# Substitutions in a minibinder against a bacterial immunity protein

The target was immunity protein 8 of a polymorphic toxin system from Pseudomonadota.

Target sequence: MHLEIKSIFSIELDKEEEPESPKCCCVSIRAQIGIRGKEASEQFNFYAITPEFLLEYPEVRWGRGYLLLPEFSWNEVERMLEKLISGISASSWEDAALRLNSYLEWEFDNYQSVDR

Starting binder sequence: SAEEAYREFKELLKRVKREVMRSPVVRRDSRLMSRLNNILYDMLYLVEKYGGARYYIRLLEVLLRKVREGDREGMIRFASDYERARAQ

The predicted pose of the binder on its target:
């Protein structure tokens, strides 16, 4: 199974635009990921975030969903996402999506109201 | 015009998204942050596919007020109402 980025963009940025402060930002990104050669894709969100932003807007949380980088660039964001999907070995789309969900936020992630 | 409404929607969406990501109330609650993030992207999809930007501008204004007031329970209710409407 070969995964493919069908599209990638951010609400916060026009096409190919960089944030005003690339070293101090948290940019929400949405990627459509699917299987190469198939039209179907699903939405995954993540946040490209810099250490300076975390210092300015401190928080305590688990880091899932974060792509940590010293400076924002679309080239690095896309390179890292390509690296992630190329490393996924899965026998089904659902298995692939669950593995992606450990790094990204799967839009179709049915949270489980398990016994919490 | 419809084009003017879409431009206003996009400008407001960017502002709301930025304020959501910078809100200490939202950032402390990663589930709320994820839900609001999903909702904002869903609004963009729906407006681009079906139009109706003026309706979503009103929703964004409601959400922006709650974010600026730090109204966590109001933001949770907003998210739940939106999600319920989409599920129908």
């Amino acid at each position: 199974m070969h995964l493919e980025i069908k599209s990638i963009f951010s609400i916060e940025l026009d096409k190919e635009e960089e944030p005003e402060s690339p070293k101090c930002c948290c940019v929400s990104i949405r990627a459509q990921i699917g299987i190469r050669g198939k039209e179907a894709s699903e939405q995954f969100n993540f946040y490209a975030i810099t250490p300076e932003f975390l210092l300015e807007y401190p928080e305590v949380r688990w880091g899932r969903g974060y792509l940590l980088l010293p400076e924002f660039s679309w080239n690095e964001v896309e390179r890292m996402l390509e690296k992630l999907i190329s490393g996924i070995s899965a026998s089904s789309w659902e298995d692939a999506a669950l593995r992606l969900n450990s790094y990204l936020e799967w839009e179709f992630d049915n949270y489980q109201s398990v016994d919490r | 015009s419809a084009e003017e409404a879409y431009r206003e929607f996009k400008e407001l969406l960017k502002r709301v998204k930025r304020e959501v990501m910078r809100s200490p109330v939202v950032r402390r609650d990663s589930r709320l942050m994820s839900r609001l993030n999903n909702i904002l992207y869903d609004m963009l999809y729906l407006v681009e596919k079906y139009g109706g930007a003026r309706y979503y501008i009103r929703l964004l204004e409601v959400l922006l007020r709650k974010v600026r007031e730090g109204d966590r329970e109001g933001m949770i209710r907003f998210a739940s109402d939106y999600e319920r409407a989409r599920a129908q």

All structures and changes in binding were predicted by computation, not measured in the laboratory.

## Trial 1: Y41E

The predicted affinity conferred by Y41E trailed far behind that of the starting design, which remained the incumbent. In binder helix 3, Y41 had packed against target F9, I11 and R30 and hydrogen-bonded to the S28 side chain and the I11 and S28 backbone. The variant could not be placed reliably on the target, probably because glutamate lacked the ring's reach and brought charge to a partly nonpolar patch.

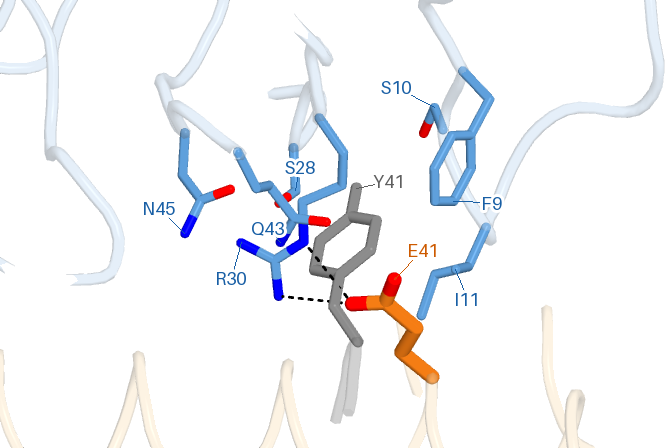
Y41E beside target F9, I11, S28 and R30, with the old side chain gray, the new one orange and target residues blue. Dashes in these pictures mark polar contacts in a single prediction; the text counts only contacts that most of the models share.

## Trial 2: N38L

N38L against the incumbent was roughly a tie in predicted binding, and the substitution was not kept. Binder N38, in helix 3, had hydrogen-bonded to target R30 and N45, whereas leucine only grazed them. Those bonds apparently contributed little.

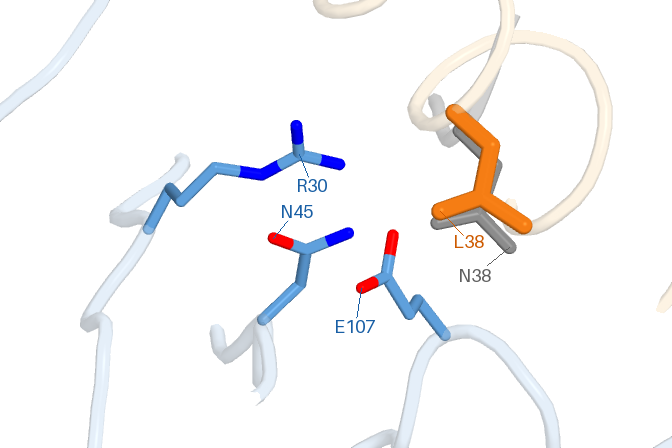
N38L near target R30, N45 and E107.

## Trial 3: K14Q, N37M, Y41M and L44Q

With K14Q, N37M, Y41M and L44Q, the binder's predicted affinity fell sharply, and the incumbent stood. In helix 1, K14 had formed a salt bridge with target D14. In helix 3, N37 had hydrogen-bonded to target S28 and rested against Y47, while L44 had met target F9. No dependable binding mode emerged. Losing Y41 may have been enough, but its share could not be separated.

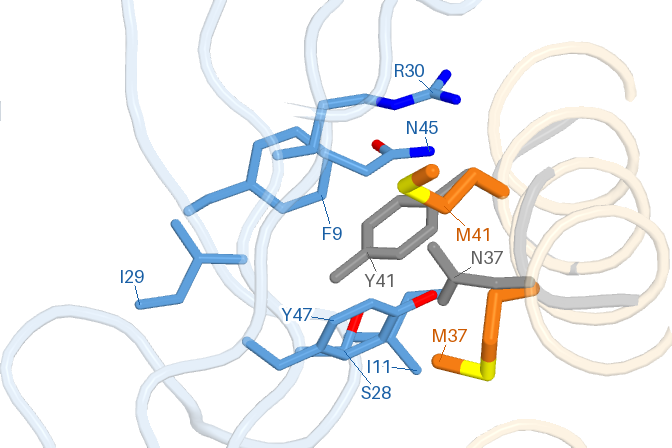
Y41M and N37M overlaid on the incumbent's pose, near target F9, I11, S28 and Y47.

## Trial 4: K14H, R18D, S34N and Y41K

As a result of K14H, R18D, S34N and Y41K, much predicted affinity was lost, and the set was discarded. Binder R18, in helix 1, had only brushed target E12, and S34, in helix 3, had hydrogen-bonded to target E105. The variant's placement was uncertain. Besides removing the ring at 41, the set may have brought like charges together: binder K41 near target R30, and binder D18 near target E12.

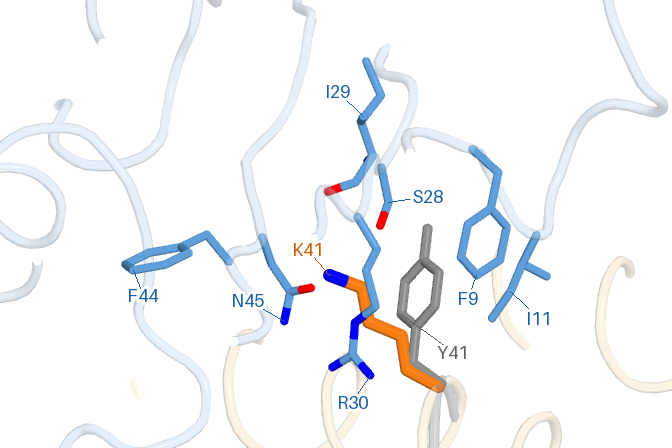
Y41K overlaid on the incumbent's pose, near target F9, I11 and R30.

## Trial 5: N38S

Modeling suggested that, upon N38S, the binder retained about the same affinity, so the incumbent stayed. The shorter serine traded hydrogen bonds with target R30 and N45 for one with N110, and binder L44 gained packing against target I11. As with leucine, the result implied that position 38 was tolerant.

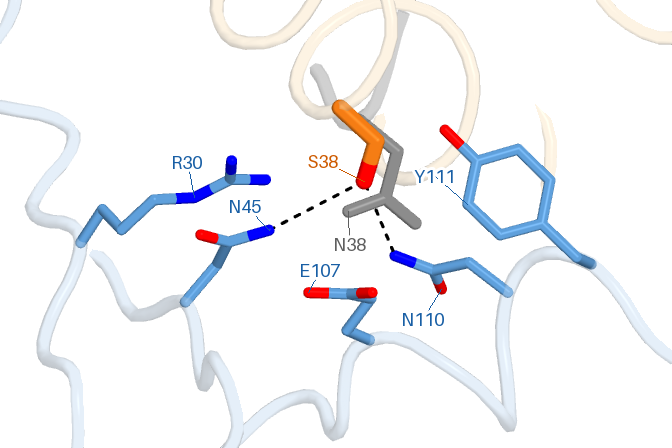
N38S near target R30, N45 and N110.

## Trial 6: L13G, R22W, R31M and S34K

The binder with L13G, R22W, R31M and S34K greatly underperformed the incumbent in predicted binding and was dropped. In helix 1, L13 had lain against target I11, and R22 against target F53 and Y57. Binder R31, in helix 3, had no consistent partner. Although Y41 remained, no convincing complex formed. Glycine may have removed packing and loosened the helix, while tryptophan may have fitted less readily than flexible arginine.

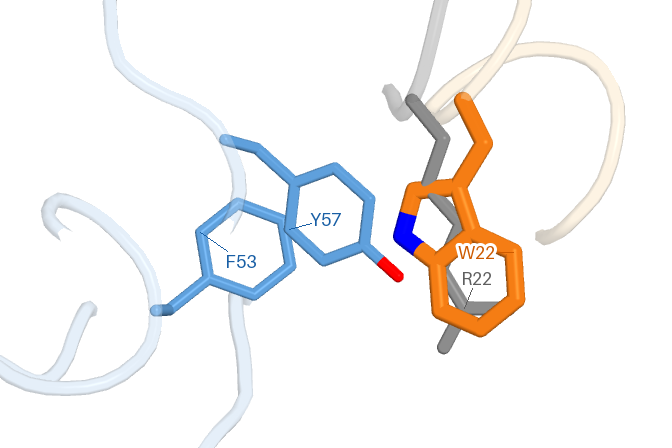
R22W near target F53 and Y57.

## Trial 7: K14N, M33E, N37F and Y41N

The computed affinity conferred by K14N, M33E, N37F and Y41N lagged far behind the incumbent's, and none was kept. Binder M33, in helix 3, had shared the target's Y47 ring with binder N37. The variant had no trustworthy pose, but a bulky side chain at 37 and a short one at 41 plausibly spoiled the fit along the target's strands.

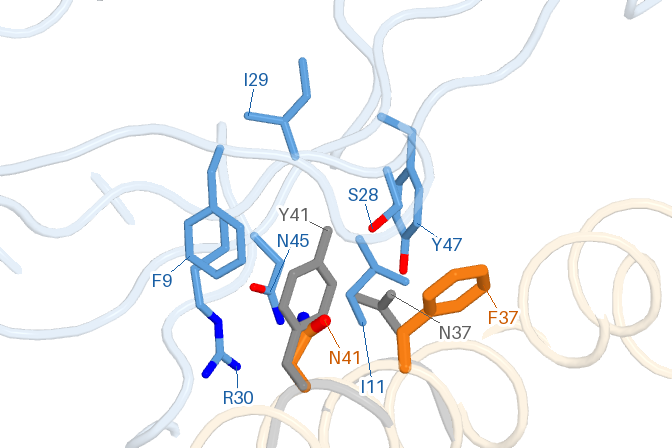
Y41N and N37F overlaid on the incumbent's pose, near target I11, S28, R30 and Y47.

## Trial 8: L13K, R22Q, R27K and N37L

Setting L13K, R22Q, R27K and N37L against the incumbent gave the incumbent a large advantage in predicted binding, and it stayed. Binder R27, in helix 2, had leaned on target F53 and formed a salt bridge with E59. The new contacts were uncertain. Lysine at 27 preserved the charge but not arginine's flat end group, which may have mattered, as may the new charge beside target I11 or the loss of a polar partner for target S28.

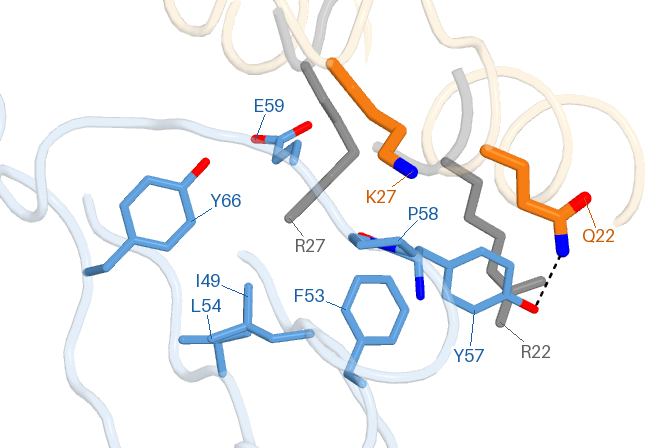
R27K and R22Q near target F53, Y57 and E59.

## Trial 9: R27W, R31V, S34K and N37Y

With R27W, R31V, S34K and N37Y, modeled affinity dropped steeply, leaving the incumbent in place. The variant found no reliable position. Tryptophan could not replace the salt bridge to target E59, and tyrosine may have crowded target S28 and Y47. Any attraction between binder K34 and target E105 evidently failed to compensate.

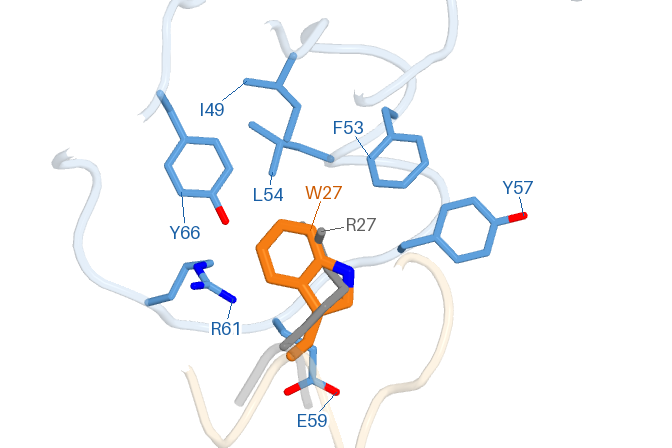
R27W near target F53, Y57, E59 and Y66.

## Trial 10: S30K, R31F, M33Y and Y41H

As a result of S30K, R31F, M33Y and Y41H, a great deal of computed affinity was lost, and the variant was set aside. Binder S30, in helix 3, had only skimmed target R61, so the substantial contacts at stake belonged to M33 and Y41. No clear binding mode remained. Histidine, though aromatic, may have been too short to reproduce tyrosine's hydrogen bonds.

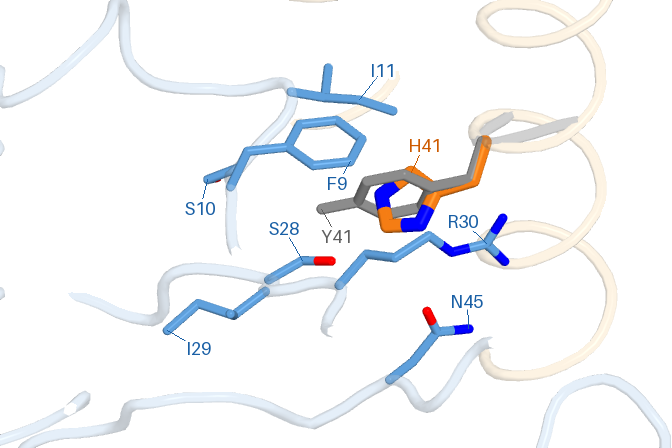
Y41H overlaid on the incumbent's pose, near target F9, I11, S28 and R30.

## Trial 11: L13I, R22L, S30A and Y41Q

Modeling suggested that, upon L13I, R22L, S30A and Y41Q, the binder lost much of its affinity, and the incumbent was retained. The complex was too uncertain to assign contacts. Glutamine at 41 offered hydrogen bonding without a ring to cover target F9 and I11, and leucine at 22 may have fallen short of target F53 and Y57.

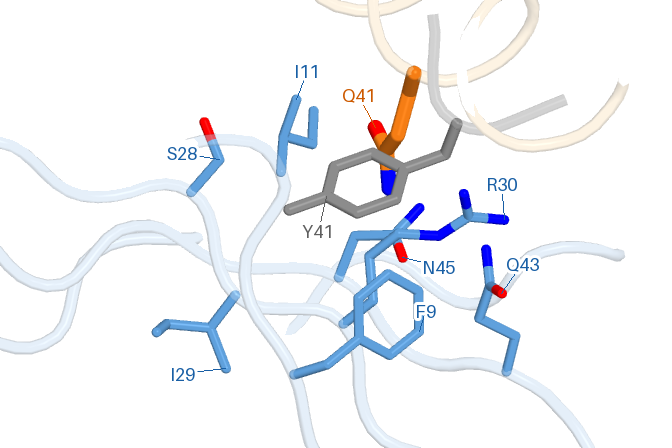
Y41Q near target F9, I11, S28 and R30.

## Trial 12: M21A, R22H, R27K and L40Q

The binder with M21A, R22H, R27K and L40Q was predicted to underperform the incumbent by a wide margin and was not kept. Binder M21, in helix 1, had packed against target Y47, while L40, in helix 3, had scarcely reached target I11. The variant lacked a dependable pose. Shortening residues 21, 22 and 27 together probably weakened packing on the target's aromatic Y47, F53 and Y57.

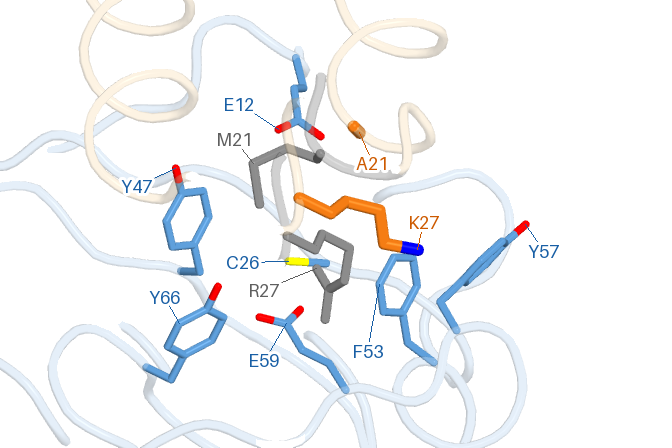
R27K and M21A near target Y47, F53, Y57 and E59.

## Trial 13: V62E

The predicted affinity conferred by V62E exceeded that of the incumbent, and the variant took its place. Position 62, in binder helix 4, made no persistent contact with the target as either valine or glutamate, so its contacts did not explain the gain.

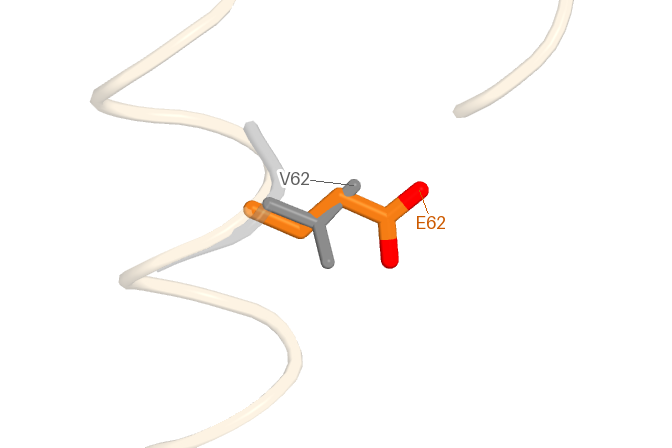
V62E, with no target residue close enough to be drawn.

## Trial 14: M21L

M21L against the new incumbent ended in a near tie in modeled binding, and methionine stayed. Leucine preserved the packing against target Y47 and also reached C26. Elsewhere, binder N37 gained a hydrogen bond to target Y47, while binder Y41 lost its bond to the target's I11 backbone. Either hydrophobic side chain seemed adequate.

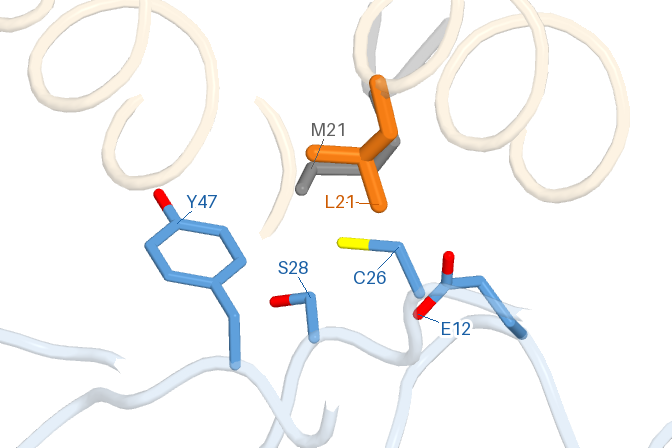
M21L near target C26 and Y47.

## Trial 15: K14R, K17M, M33Q and N37D

With K14R, K17M, M33Q and N37D, predicted affinity rose greatly, and this variant, still carrying V62E, became the incumbent.

In helix 1, R14 kept the salt bridge to target D14, added another to target E17, and lay against target E12 while hydrogen-bonding to its backbone. Arginine's broad charged group probably suited this acidic loop. Binder K17 had packed against target I11 and E12 and, in the outgoing incumbent, hydrogen-bonded to S28. The uncharged M17 packed against all three.

In helix 3, Q33 stayed against target Y47 and added hydrogen bonds to Y47 and Y66. Binder D37, similar in shape to asparagine, preserved the old contacts while gaining a hydrogen bond to target Y47 and a salt bridge to R30. Because the substitutions arrived together, none could be credited alone.

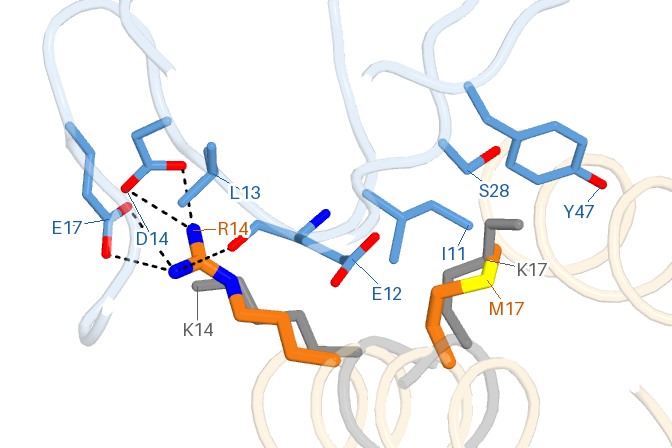
K14R and K17M near target I11, E12, D14, E17 and S28.

## Trial 16: Q33V

As a result of Q33V, predicted affinity was neither appreciably gained nor lost, and glutamine stayed. Valine gave up the hydrogen bonds to target Y47 and Y66 and hardly reached Y47. Binder R27 gained a hydrogen bond to target Y66 but lost its bond to the Y57 backbone and its packing against E59, and binder Y41 lost a hydrogen bond to target S28. The tie suggested that Q33's bonds were not essential to the preceding gain.

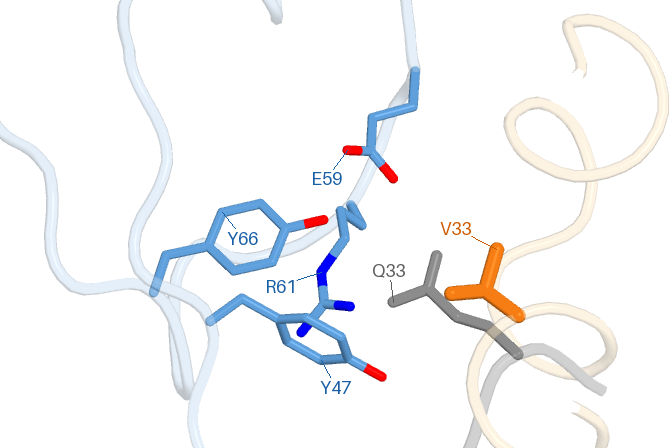
Q33V near target Y47, E59, R61 and Y66.

## The final design

The best design came from trial 15. It carried K14R, K17M, M33Q, N37D and V62E, had a confidently modeled interface, and was predicted to bind far better than the starting design.

Final binder sequence: SAEEAYREFKELLRRVMREVMRSPVVRRDSRLQSRLDNILYDMLYLVEKYGGARYYIRLLEELLRKVREGDREGMIRFASDYERARAQ

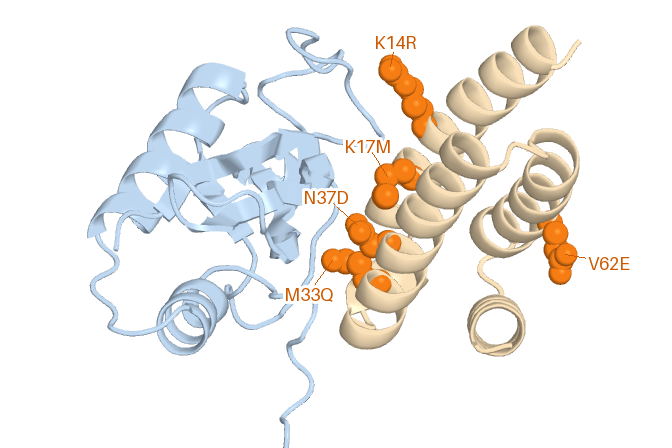
The whole final complex, with the target pale blue, the binder pale orange and side chains that differ from the start as orange spheres.

## What the target wanted from a binder

The predictions favored tyrosine at binder position 41, combining packing and hydrogen bonds around target F9, I11, S28 and R30. Every variant lacking it fared far worse, although only Y41E was tested alone. They also favored, as a group, arginine at 14 facing the target's acidic loop, methionine at 17 against target I11, glutamine at 33, and a compact aspartate at 37 beside target R30. Glutamate at 62 helped without a steady contact.

The rest of the favored interface placed hydrophobic side chains at 13 and 21 against target I11 and Y47, and arginines at 22 and 27 against the target's F53, Y57 and E59 patch. Leucine at 21, valine at 33, and leucine or serine at 38 were tolerated without benefit.

The clearest change to avoid was replacing Y41. On the weaker evidence of combined substitutions, the predictions also disfavored large hydrophobic or aromatic residues at 37, glycine or lysine at 13, lysine at 34, and loss of the arginines at 22 and 27.